The target is an HPr domain-containing protein from Bacillus taeanensis.

Target sequence: MVYPKFKEEIKMKLEKHFVISEGFYTNRVFDFITLSKSVTSTITFYKDNMKANGKDMVRMMSLFLIVKKGDLISITAEGPNADAVLEEIITL

Starting nanobody, numbered sequentially along the chain: QVQLQESGGGLVQAGGSLRLSCAASGNIFSIKFMGWYRQAPGKEREFVAGIVGDDILYADSVKGRFTISRDNAKNTVYLQMNSLKPEDTAVYYCAAFSESTGKAYWGQGTQVTVSS

The two are predicted to dock like this:
Amino acid sequence: MVYPKFKEEIKMKLEKHFVISEGFYTNRVFDFITLSKSVTSTITFYKDNMKANGKDMVRMMSLFLIVKKGDLISITAEGPNADAVLEEIITL
Amino acid sequence: QVQLQESGGGLVQAGGSLRLSCAASGNIFSIKFMGWYRQAPGKEREFVAGIVGDDILYADSVKGRFTISRDNAKNTVYLQMNSLKPEDTAVYYCAAFSESTGKAYWGQGTQVTVSS
């Protein structure tokens, strides 16, 4: 029997950051969108004052087509398995 | 492979209008996103407007002044730029993203110069 606390923690909003590396390729944004569509968690990407729901193609493209090495990207996840989803996104 | 060609740039007075065009050719069936970006001298390239199907997004700095549209029969996206300001001066780049290749494609750019 799983205690309610684990379900409440799963519903919490989690945040991670990553810095765009020299090896970042635009096709990685497609992987982010695909992963975001495959999970029930709400995944949101942030750069500067822009934000994009990971399922939203027009916003994700607007944000990611112009990223460059050294840019800081923040990601939030809310919902079931948010921590595992964030770890998968970071390792993409 | 996809090729993008911008046209319609030029010199215009502040308050004036220009219409940019971006024609896509090549393997175009999987293009889902098309958009406009711009880069002023000494500045980083920035998002202007984008379109995926019926979903449209504008940068805050151009909302109400610029309109993006797409002619699917011609595989062409347009940017109608009204009430132009000197700060709109930049090279405007068309971009497209192909779902099937996972790649972005860029045009060579077209210069827009807005004089005061």
């Amino acid at each position: 029997m799983v205690y309610p606390k684990f379900k409440e923690e799963i519903k919490m909003k989690l945040e991670k950051h990553f810095v765009i590396s020299e090896g970042f390729y635009t096709n990685r944004v497609f992987d982010f969108i695909t992963l975001s569509k495959s999970v029930t968690s709400t995944i949101t990407f942030y750069k500067d004052n822009m934000k994009a729901n990971g399922k939203d193609m027009v916003r994700m493209m607007s944000l990611f087509l112009i990223v460059k090495k050294g840019d800081l990207i923040s990601i939030t996840a809310e919902g079931p398995n948010a921590d595992a989803v964030l770890e998968e996104i970071i390792t993409l | 492979q996809v090729q993008l060609q911008e046209s319609g740039g030029g010199l215009v007075q502040a308050g004036g209008s220009l219409r940019l065009s971006c024609a896509a050719s090549g393997n175009i069936f999987s293009i889902k996103f098309m958009g406009w970006y711009r880069q002023a001298p000494g500045k980083e390239r920035e998002f202007v407007a984008g379109i995926v199907g019926d979903d449209i997004l504008y940068a805050d700095s151009v909302k109400g002044r610029f309109t993006i549209s797409r002619d699917n029969a011609k595989n062409t996206v347009y940017l109608q730029m009204n009430s132009l300001k000197p700060e709109d001066t930049a090279v405007y780049y068309c971009a497209a993203f192909s779902e099937s290749t996972g790649k972005a494609y860029w045009g060579q750019g077209t210069q827009v110069t807005v004089s005061s």

The structures here are computed rather than measured, so read every effect on binding as a prediction.

Is Val52Ile likely to be harmful to binding? No, it is likely neutral. In the binder's CDR2, Val52 rests against Met57 and Val58 on a target helix. Isoleucine keeps both and reaches the target's Met61, but the added hydrophobic contact brings no clear benefit. The starting design remains the template, the best design so far, on which each mutant is built.

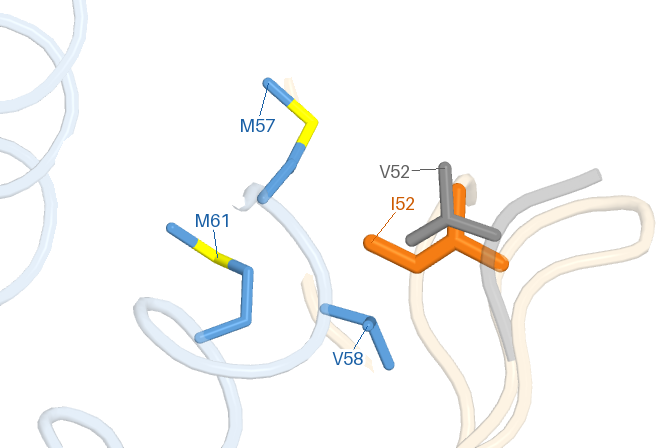
Val52Ile beside the target's Met57, Val58 and Met61, with the old side chain in gray, the new one in orange and target residues in blue. Here and below, any dashes link polar atoms that lie close in one sampled model; the text follows the consensus of the predictions, so the two can differ.

What does Leu57Ile do to the interaction with the target? Nothing notable; it is predicted to hold. Either isomer at this CDR2 position lies against the target's Val58 and Arg59, so the branching seems to matter little. The template keeps leucine.

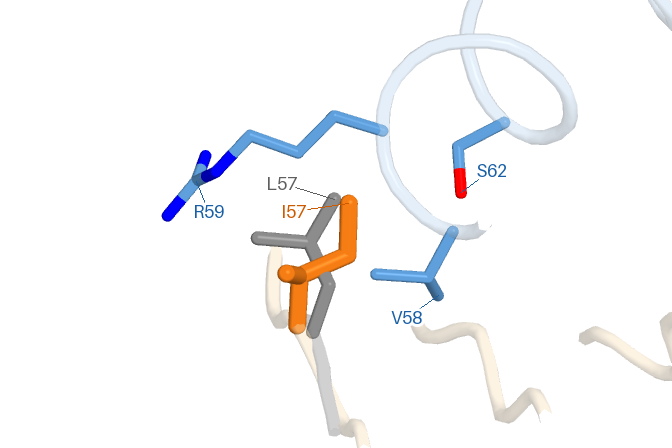
Leu57Ile with the target's Val58, Arg59 and Ser62.

Does Gly50Ala strengthen binding? No, predicted binding stays about the same. Gly50 in CDR2 only grazes the target's Val58, and alanine also brushes Ser62. The binder's Phe47 picks up the target's Met50, while its Val52 loses Met57. A methyl group apparently fits without adding much, and glycine stays.

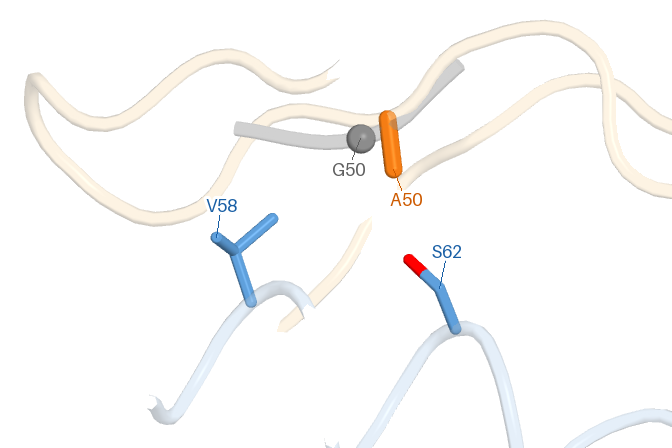
Gly50Ala near the target's Val58 and Ser62.

Which direction does binding move with Phe33Ser? Sharply downward, in the prediction. Phe33 in CDR1 covers the target's Val58, Met61 and Leu65, a hydrophobic stretch of helix. With serine, the binder cannot be placed reliably, probably because so small and polar a side chain leaves that surface uncovered. The mutant is dropped.

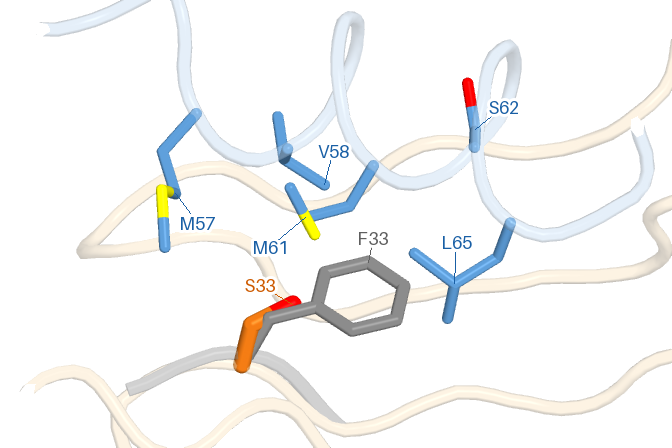
Phe33Ser laid onto the template's pose, with the target's Val58, Met61, Ser62 and Leu65.

Is Phe33Tyr likely to harm binding? No, it is likely beneficial. Tyrosine keeps the ring against the target's Val58, Met61 and Leu65, and adds contact and a hydrogen bond with Ser62. Elsewhere, the binder's Phe47 meets the target's Met50, and the backbone of its Gly102 bonds to the target's Thr26. A ring bearing a hydroxyl plausibly suits a greasy patch with a serine in it. This mutant becomes the template.

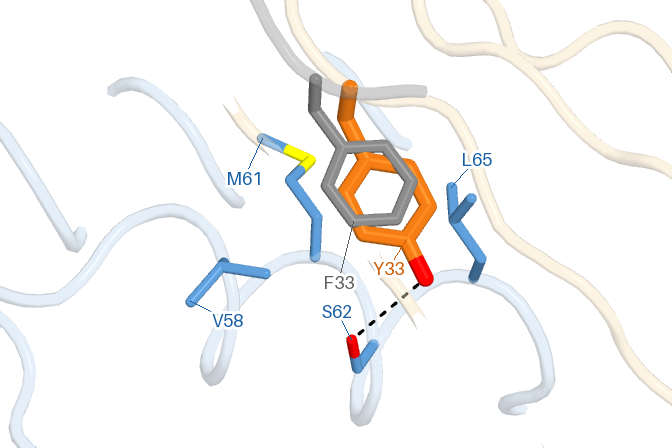
Phe33Tyr with the target's Val58, Met61, Ser62 and Leu65.

What does Ile51Phe do to the interaction? It is predicted to loosen it greatly. Ile51 in CDR2 has only a glancing contact with the target's Val58, yet the mutant finds no dependable pose. The contacts do not explain this. Position 51 usually faces a nanobody's core, so a bulky ring may distort the loop. Isoleucine is retained.

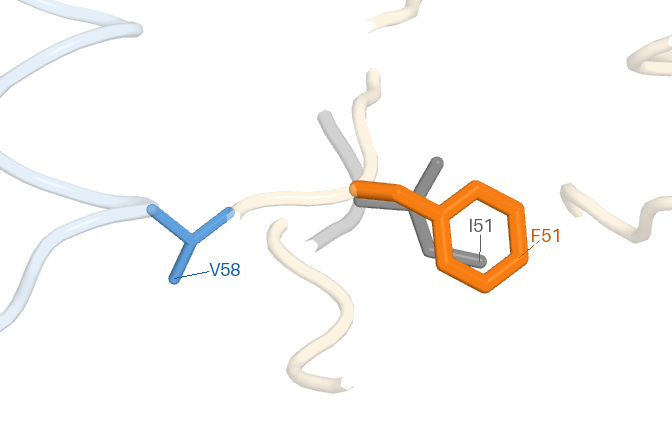
Ile51Phe laid onto the template's pose, near the target's Val58.

Does Asp55Ser + Glu99Leu + Ala104Asn strengthen binding? No, computed binding is about the same. Ser55 in CDR2 still touches the target's Val58, and Leu99 in CDR3 still touches Phe30. Also in CDR3, Ala104 skims the target's Thr26 and Leu65, whereas asparagine hydrogen-bonds to the first and leans on the second.

Among other shifts, the binder's Gly102 loses its own bond to Thr26, and its Lys32 and Tyr33 lose the target's Met57 and Val58, respectively. Gains and losses may cancel, and the template is unchanged.

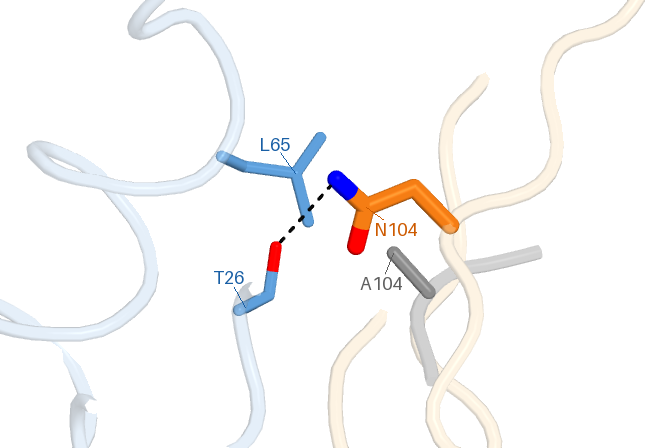
Ala104Asn with the target's Thr26 and Leu65.

Which way does binding move with Leu57Glu + Phe97Trp + Ala104Val? Downward, according to the prediction. Glu57 keeps leucine's neighbors and forms a salt bridge with the target's Arg59. In CDR3, Phe97 touches the target's Thr26 and Met61; tryptophan hydrogen-bonds to Thr26 and spans Met57 and Met61. Val104 sits more fully against Thr26 and Leu65.

Each change looks attractive, but the binder's Glu99, Gly102 and Trp106 lose contacts with the target's Phe30, Asn27 and Leu65, respectively. Added bulk may displace CDR3, though no single mutation can be blamed. None is kept.

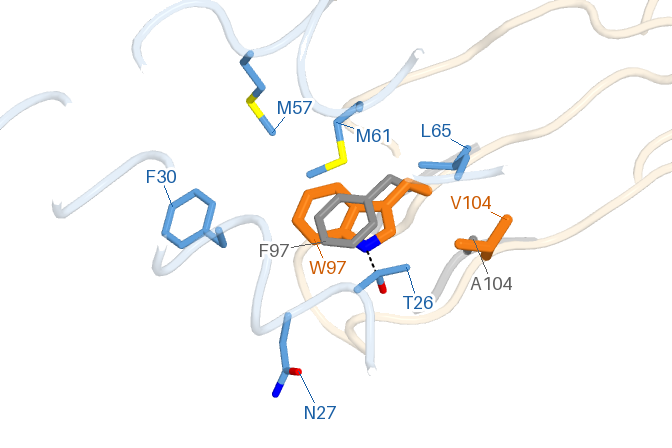
Phe97Trp + Ala104Val among the target's Thr26, Met57, Met61 and Leu65.

Is Lys32Tyr + Ala95Leu + Gly102Trp likely to be harmful? Yes, likely very harmful. Tyr32 in CDR1 adds the target's Phe30 to lysine's contact with Met57, and Leu95 in CDR3 presses on Leu65, which alanine only brushes. Trp102 lies on the target's Asn27 and Phe30, but glycine's backbone hydrogen bonds to Thr26 and Asn27 vanish. The binder's Tyr33, Glu99 and Trp106 also lose contacts. The enlargements may together crowd the interface, and the template stands.

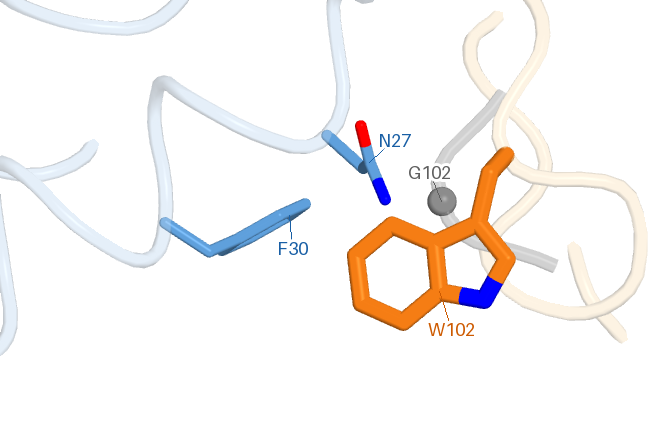
Gly102Trp beside the target's Asn27 and Phe30.

What does Leu57Arg do to the interaction? It loosens it severely in the model. Arginine retains the target's Val58 and Arg59 and forms a salt bridge with Asp56, but it also brings positive charge close to Arg59. The binder's Tyr33 loses its close fit against the target's Ser62. Repulsion may outweigh both the bridge and some new framework contacts, so leucine stays.

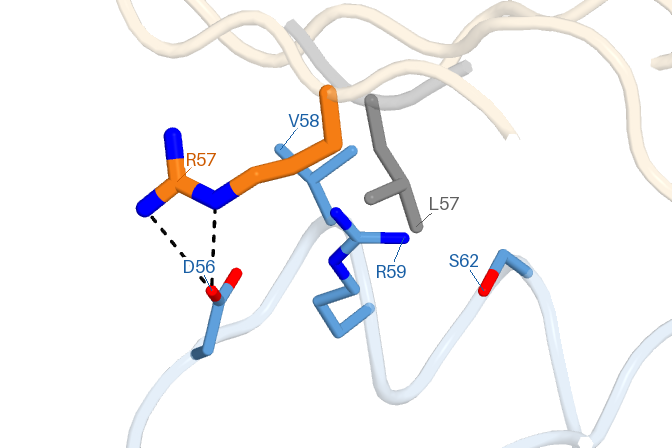
Leu57Arg with the target's Asp56, Val58 and Arg59.

Does Tyr33Arg strengthen binding? No, predicted binding gets far weaker, and no reliable pose emerges. The ring that covers the target's Val58, Met61 and Leu65 and bonds to Ser62 gives way to a flexible, charged chain. Together with the serine result, this suggests that hydrogen-bonding ability cannot replace a hydrophobic ring here. Tyrosine stays.

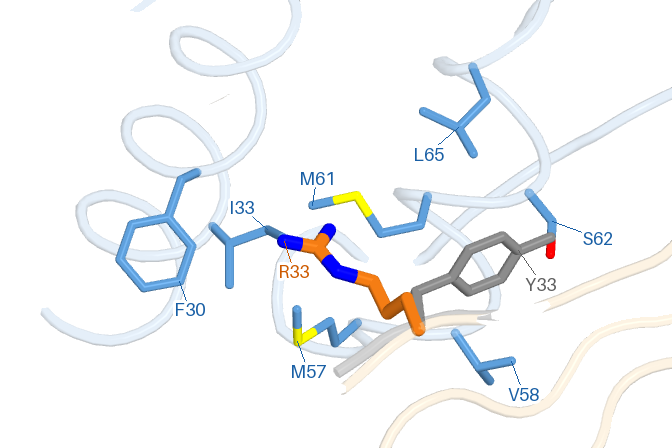
Tyr33Arg laid onto the template's pose, with the target's Val58, Met61, Ser62 and Leu65.

Which direction does binding take with Tyr33Phe + Gly50Arg + Ala95Phe? Steeply downward, as modeled, with no trustworthy placement of the binder. Phe33 gives up the hydrogen bond to the target's Ser62, but the starting design manages without it. Suspicion therefore falls on positions 50 and 95, where tiny residues sit close to the target's Val58, Ser62 and Leu65 and large ones may not fit. Their effects cannot be separated, and the mutant is discarded.

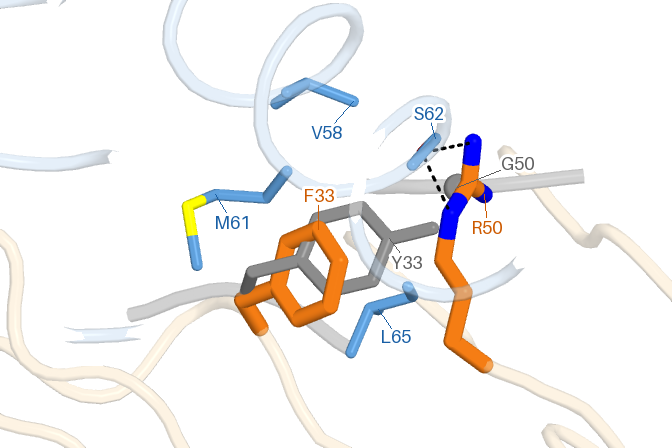
Tyr33Phe + Gly50Arg with the target's Val58, Met61, Ser62 and Leu65.

Is Asp55Val likely to hurt binding? Yes, it is likely to hurt badly. Both residues touch the target's Val58, so the local contact does not explain it. Farther away, the binder's Tyr33, Glu99 and Gly102 lose contacts with the target's Ser62, Phe30 and Thr26, respectively. Perhaps this part of CDR2 needs a small polar residue to hold its shape. The template keeps aspartate.

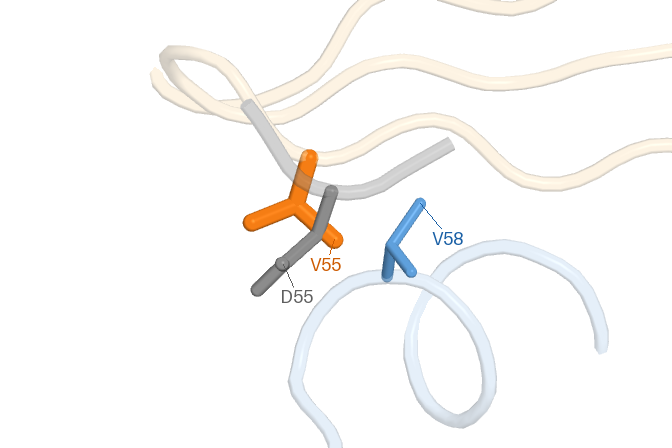
Asp55Val beside the target's Val58.

What does Gly102Arg do to the interaction? It is predicted to tighten it. Glycine's backbone bonds to the target's Thr26 and Asn27 are lost, but arginine runs along Asn27 and forms a salt bridge with Asp31. The binder's Lys32, Tyr37 and Phe97 gain the target's Phe30, Leu65 and Val29, respectively, although Tyr33 loses Val58. The charge pairing probably helps repay the lost bonds, something tryptophan cannot offer. This is the new template.

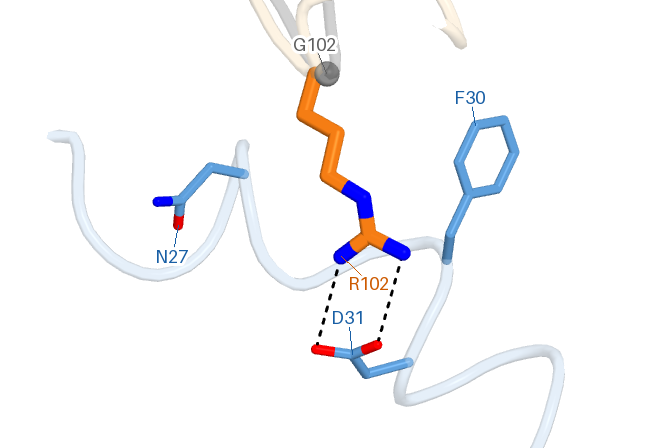
Gly102Arg with the target's Asn27, Phe30 and Asp31.

Does Lys32Leu strengthen binding? No, it is expected to stay about the same. Lysine and leucine both lean on the target's Phe30, which suggests that lysine contributes through its hydrocarbon stem more than its charge. Lysine remains.

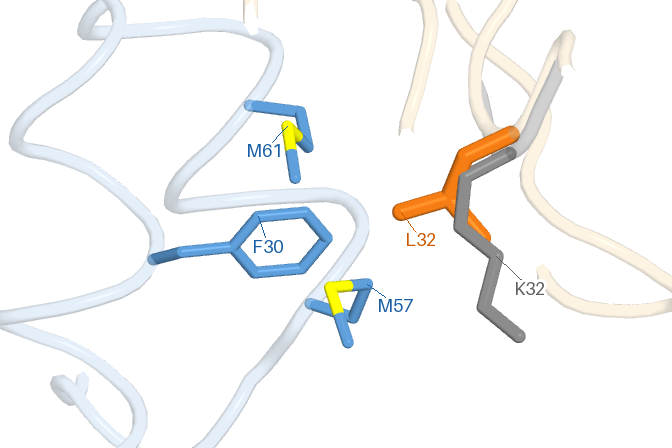
Lys32Leu near the target's Phe30, Met57 and Met61.

Which way does binding move with Val52Leu? Nowhere; the prediction stays flat. Leucine touches the target's Met57 and Val58 just as valine does. The binder's Tyr33 regains Val58, while its Lys32 loses the target's Phe30. As with isoleucine, an extra carbon seems to make little difference, and valine stays.

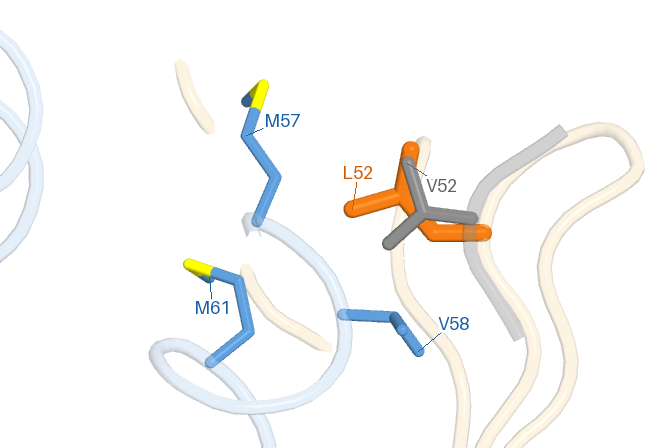
Val52Leu with the target's Met57, Val58 and Met61.

Is Asp55Trp likely to be harmful? Yes, likely very harmful. Tryptophan meets the target's Val58 as aspartate does, and the contacts offer no explanation. It is nonetheless another hydrophobic residue faring poorly here, consistent with a preference for something small and polar. It is not adopted.

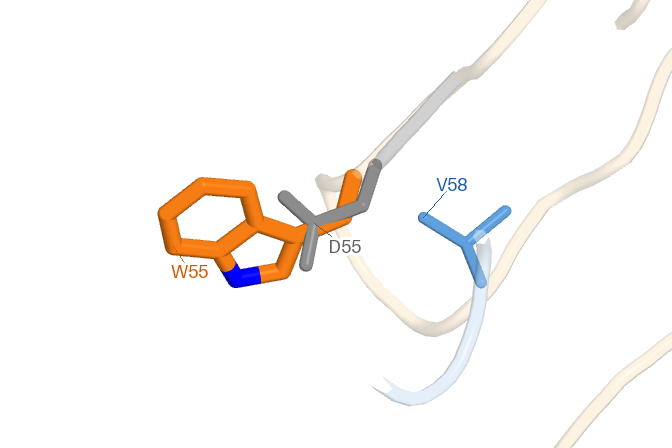
Asp55Trp beside the target's Val58.

What does Asp55Ser + Phe97Leu + Ser98Leu do to the interaction? It tightens it in the prediction. Ser55 preserves the contact with the target's Val58. Leu97 gives up phenylalanine's contacts with Thr26 and Val29 but holds Phe30, Met61 and Leu65. Its CDR3 neighbor Leu98 grazes Phe30, where serine has no lasting contact.

The binder's Lys32 also gains the target's Met61, and its Arg102 gains Phe30. A smaller residue at 97 may let the loops settle closer, but no mutation can be credited alone. All three are carried forward.

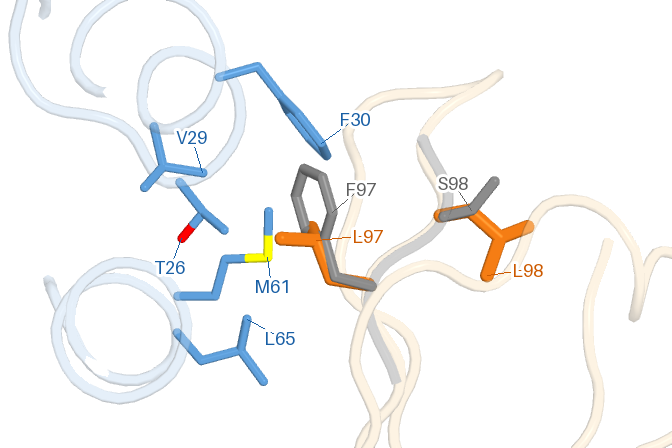
Phe97Leu + Ser98Leu with the target's Thr26, Val29, Phe30, Met61 and Leu65.

The best design overall is thus Phe33Tyr + Asp55Ser + Phe97Leu + Ser98Leu + Gly102Arg, with a confidently modeled interface and far better predicted binding than the starting nanobody.

Final sequence: QVQLQESGGGLVQAGGSLRLSCAASGNIFSIKYMGWYRQAPGKEREFVAGIVGDSILYADSVKGRFTISRDNAKNTVYLQMNSLKPEDTAVYYCAALLESTRKAYWGQGTQVTVSS

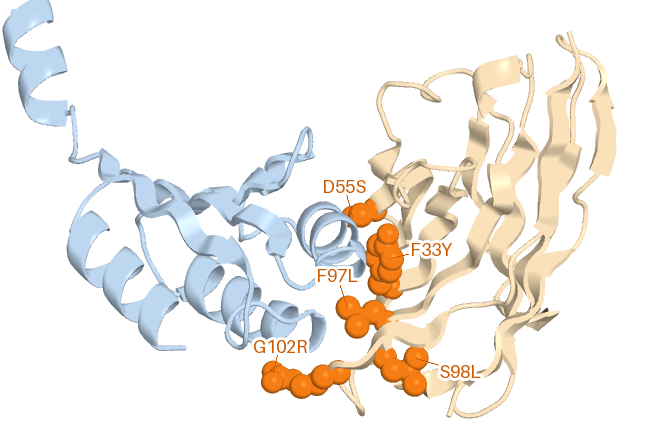
The whole final complex, with the target in pale blue, the binder in pale orange and side chains that differ from the start as orange spheres.

What does this target want from a binder? The predictions favor hydrophobic cover for its helical residues Phe30, Met57, Val58, Met61 and Leu65, with polar partners matched to Ser62 and Asp31. On the binder, that means an aromatic ring at 33, preferably tyrosine to bond with the target's Ser62, and arginine at 102 to pair with its Asp31. Medium aliphatic side chains suit 52 and 57, leucine serves at 97 alongside Leu98 and Ser55, and either lysine or leucine works at 32.

The binder's framework completes the modeled interface, though it is never mutated here. Tyr37 and Trp106 lie against the target's Leu65, Phe47 meets its Met50 and Ser62, and Glu44 pairs with its Lys68.

The predictions argue against losing the ring at binder position 33, putting a ring at 51, placing positive charge at 57 beside the target's Arg59, or replacing a small polar residue at 55 with a hydrophobic one. Bulk at 50 and 95 is also suspect, though it appears only in combinations. A new contact, even a salt bridge, is favored only when the rest of the interface can accommodate it.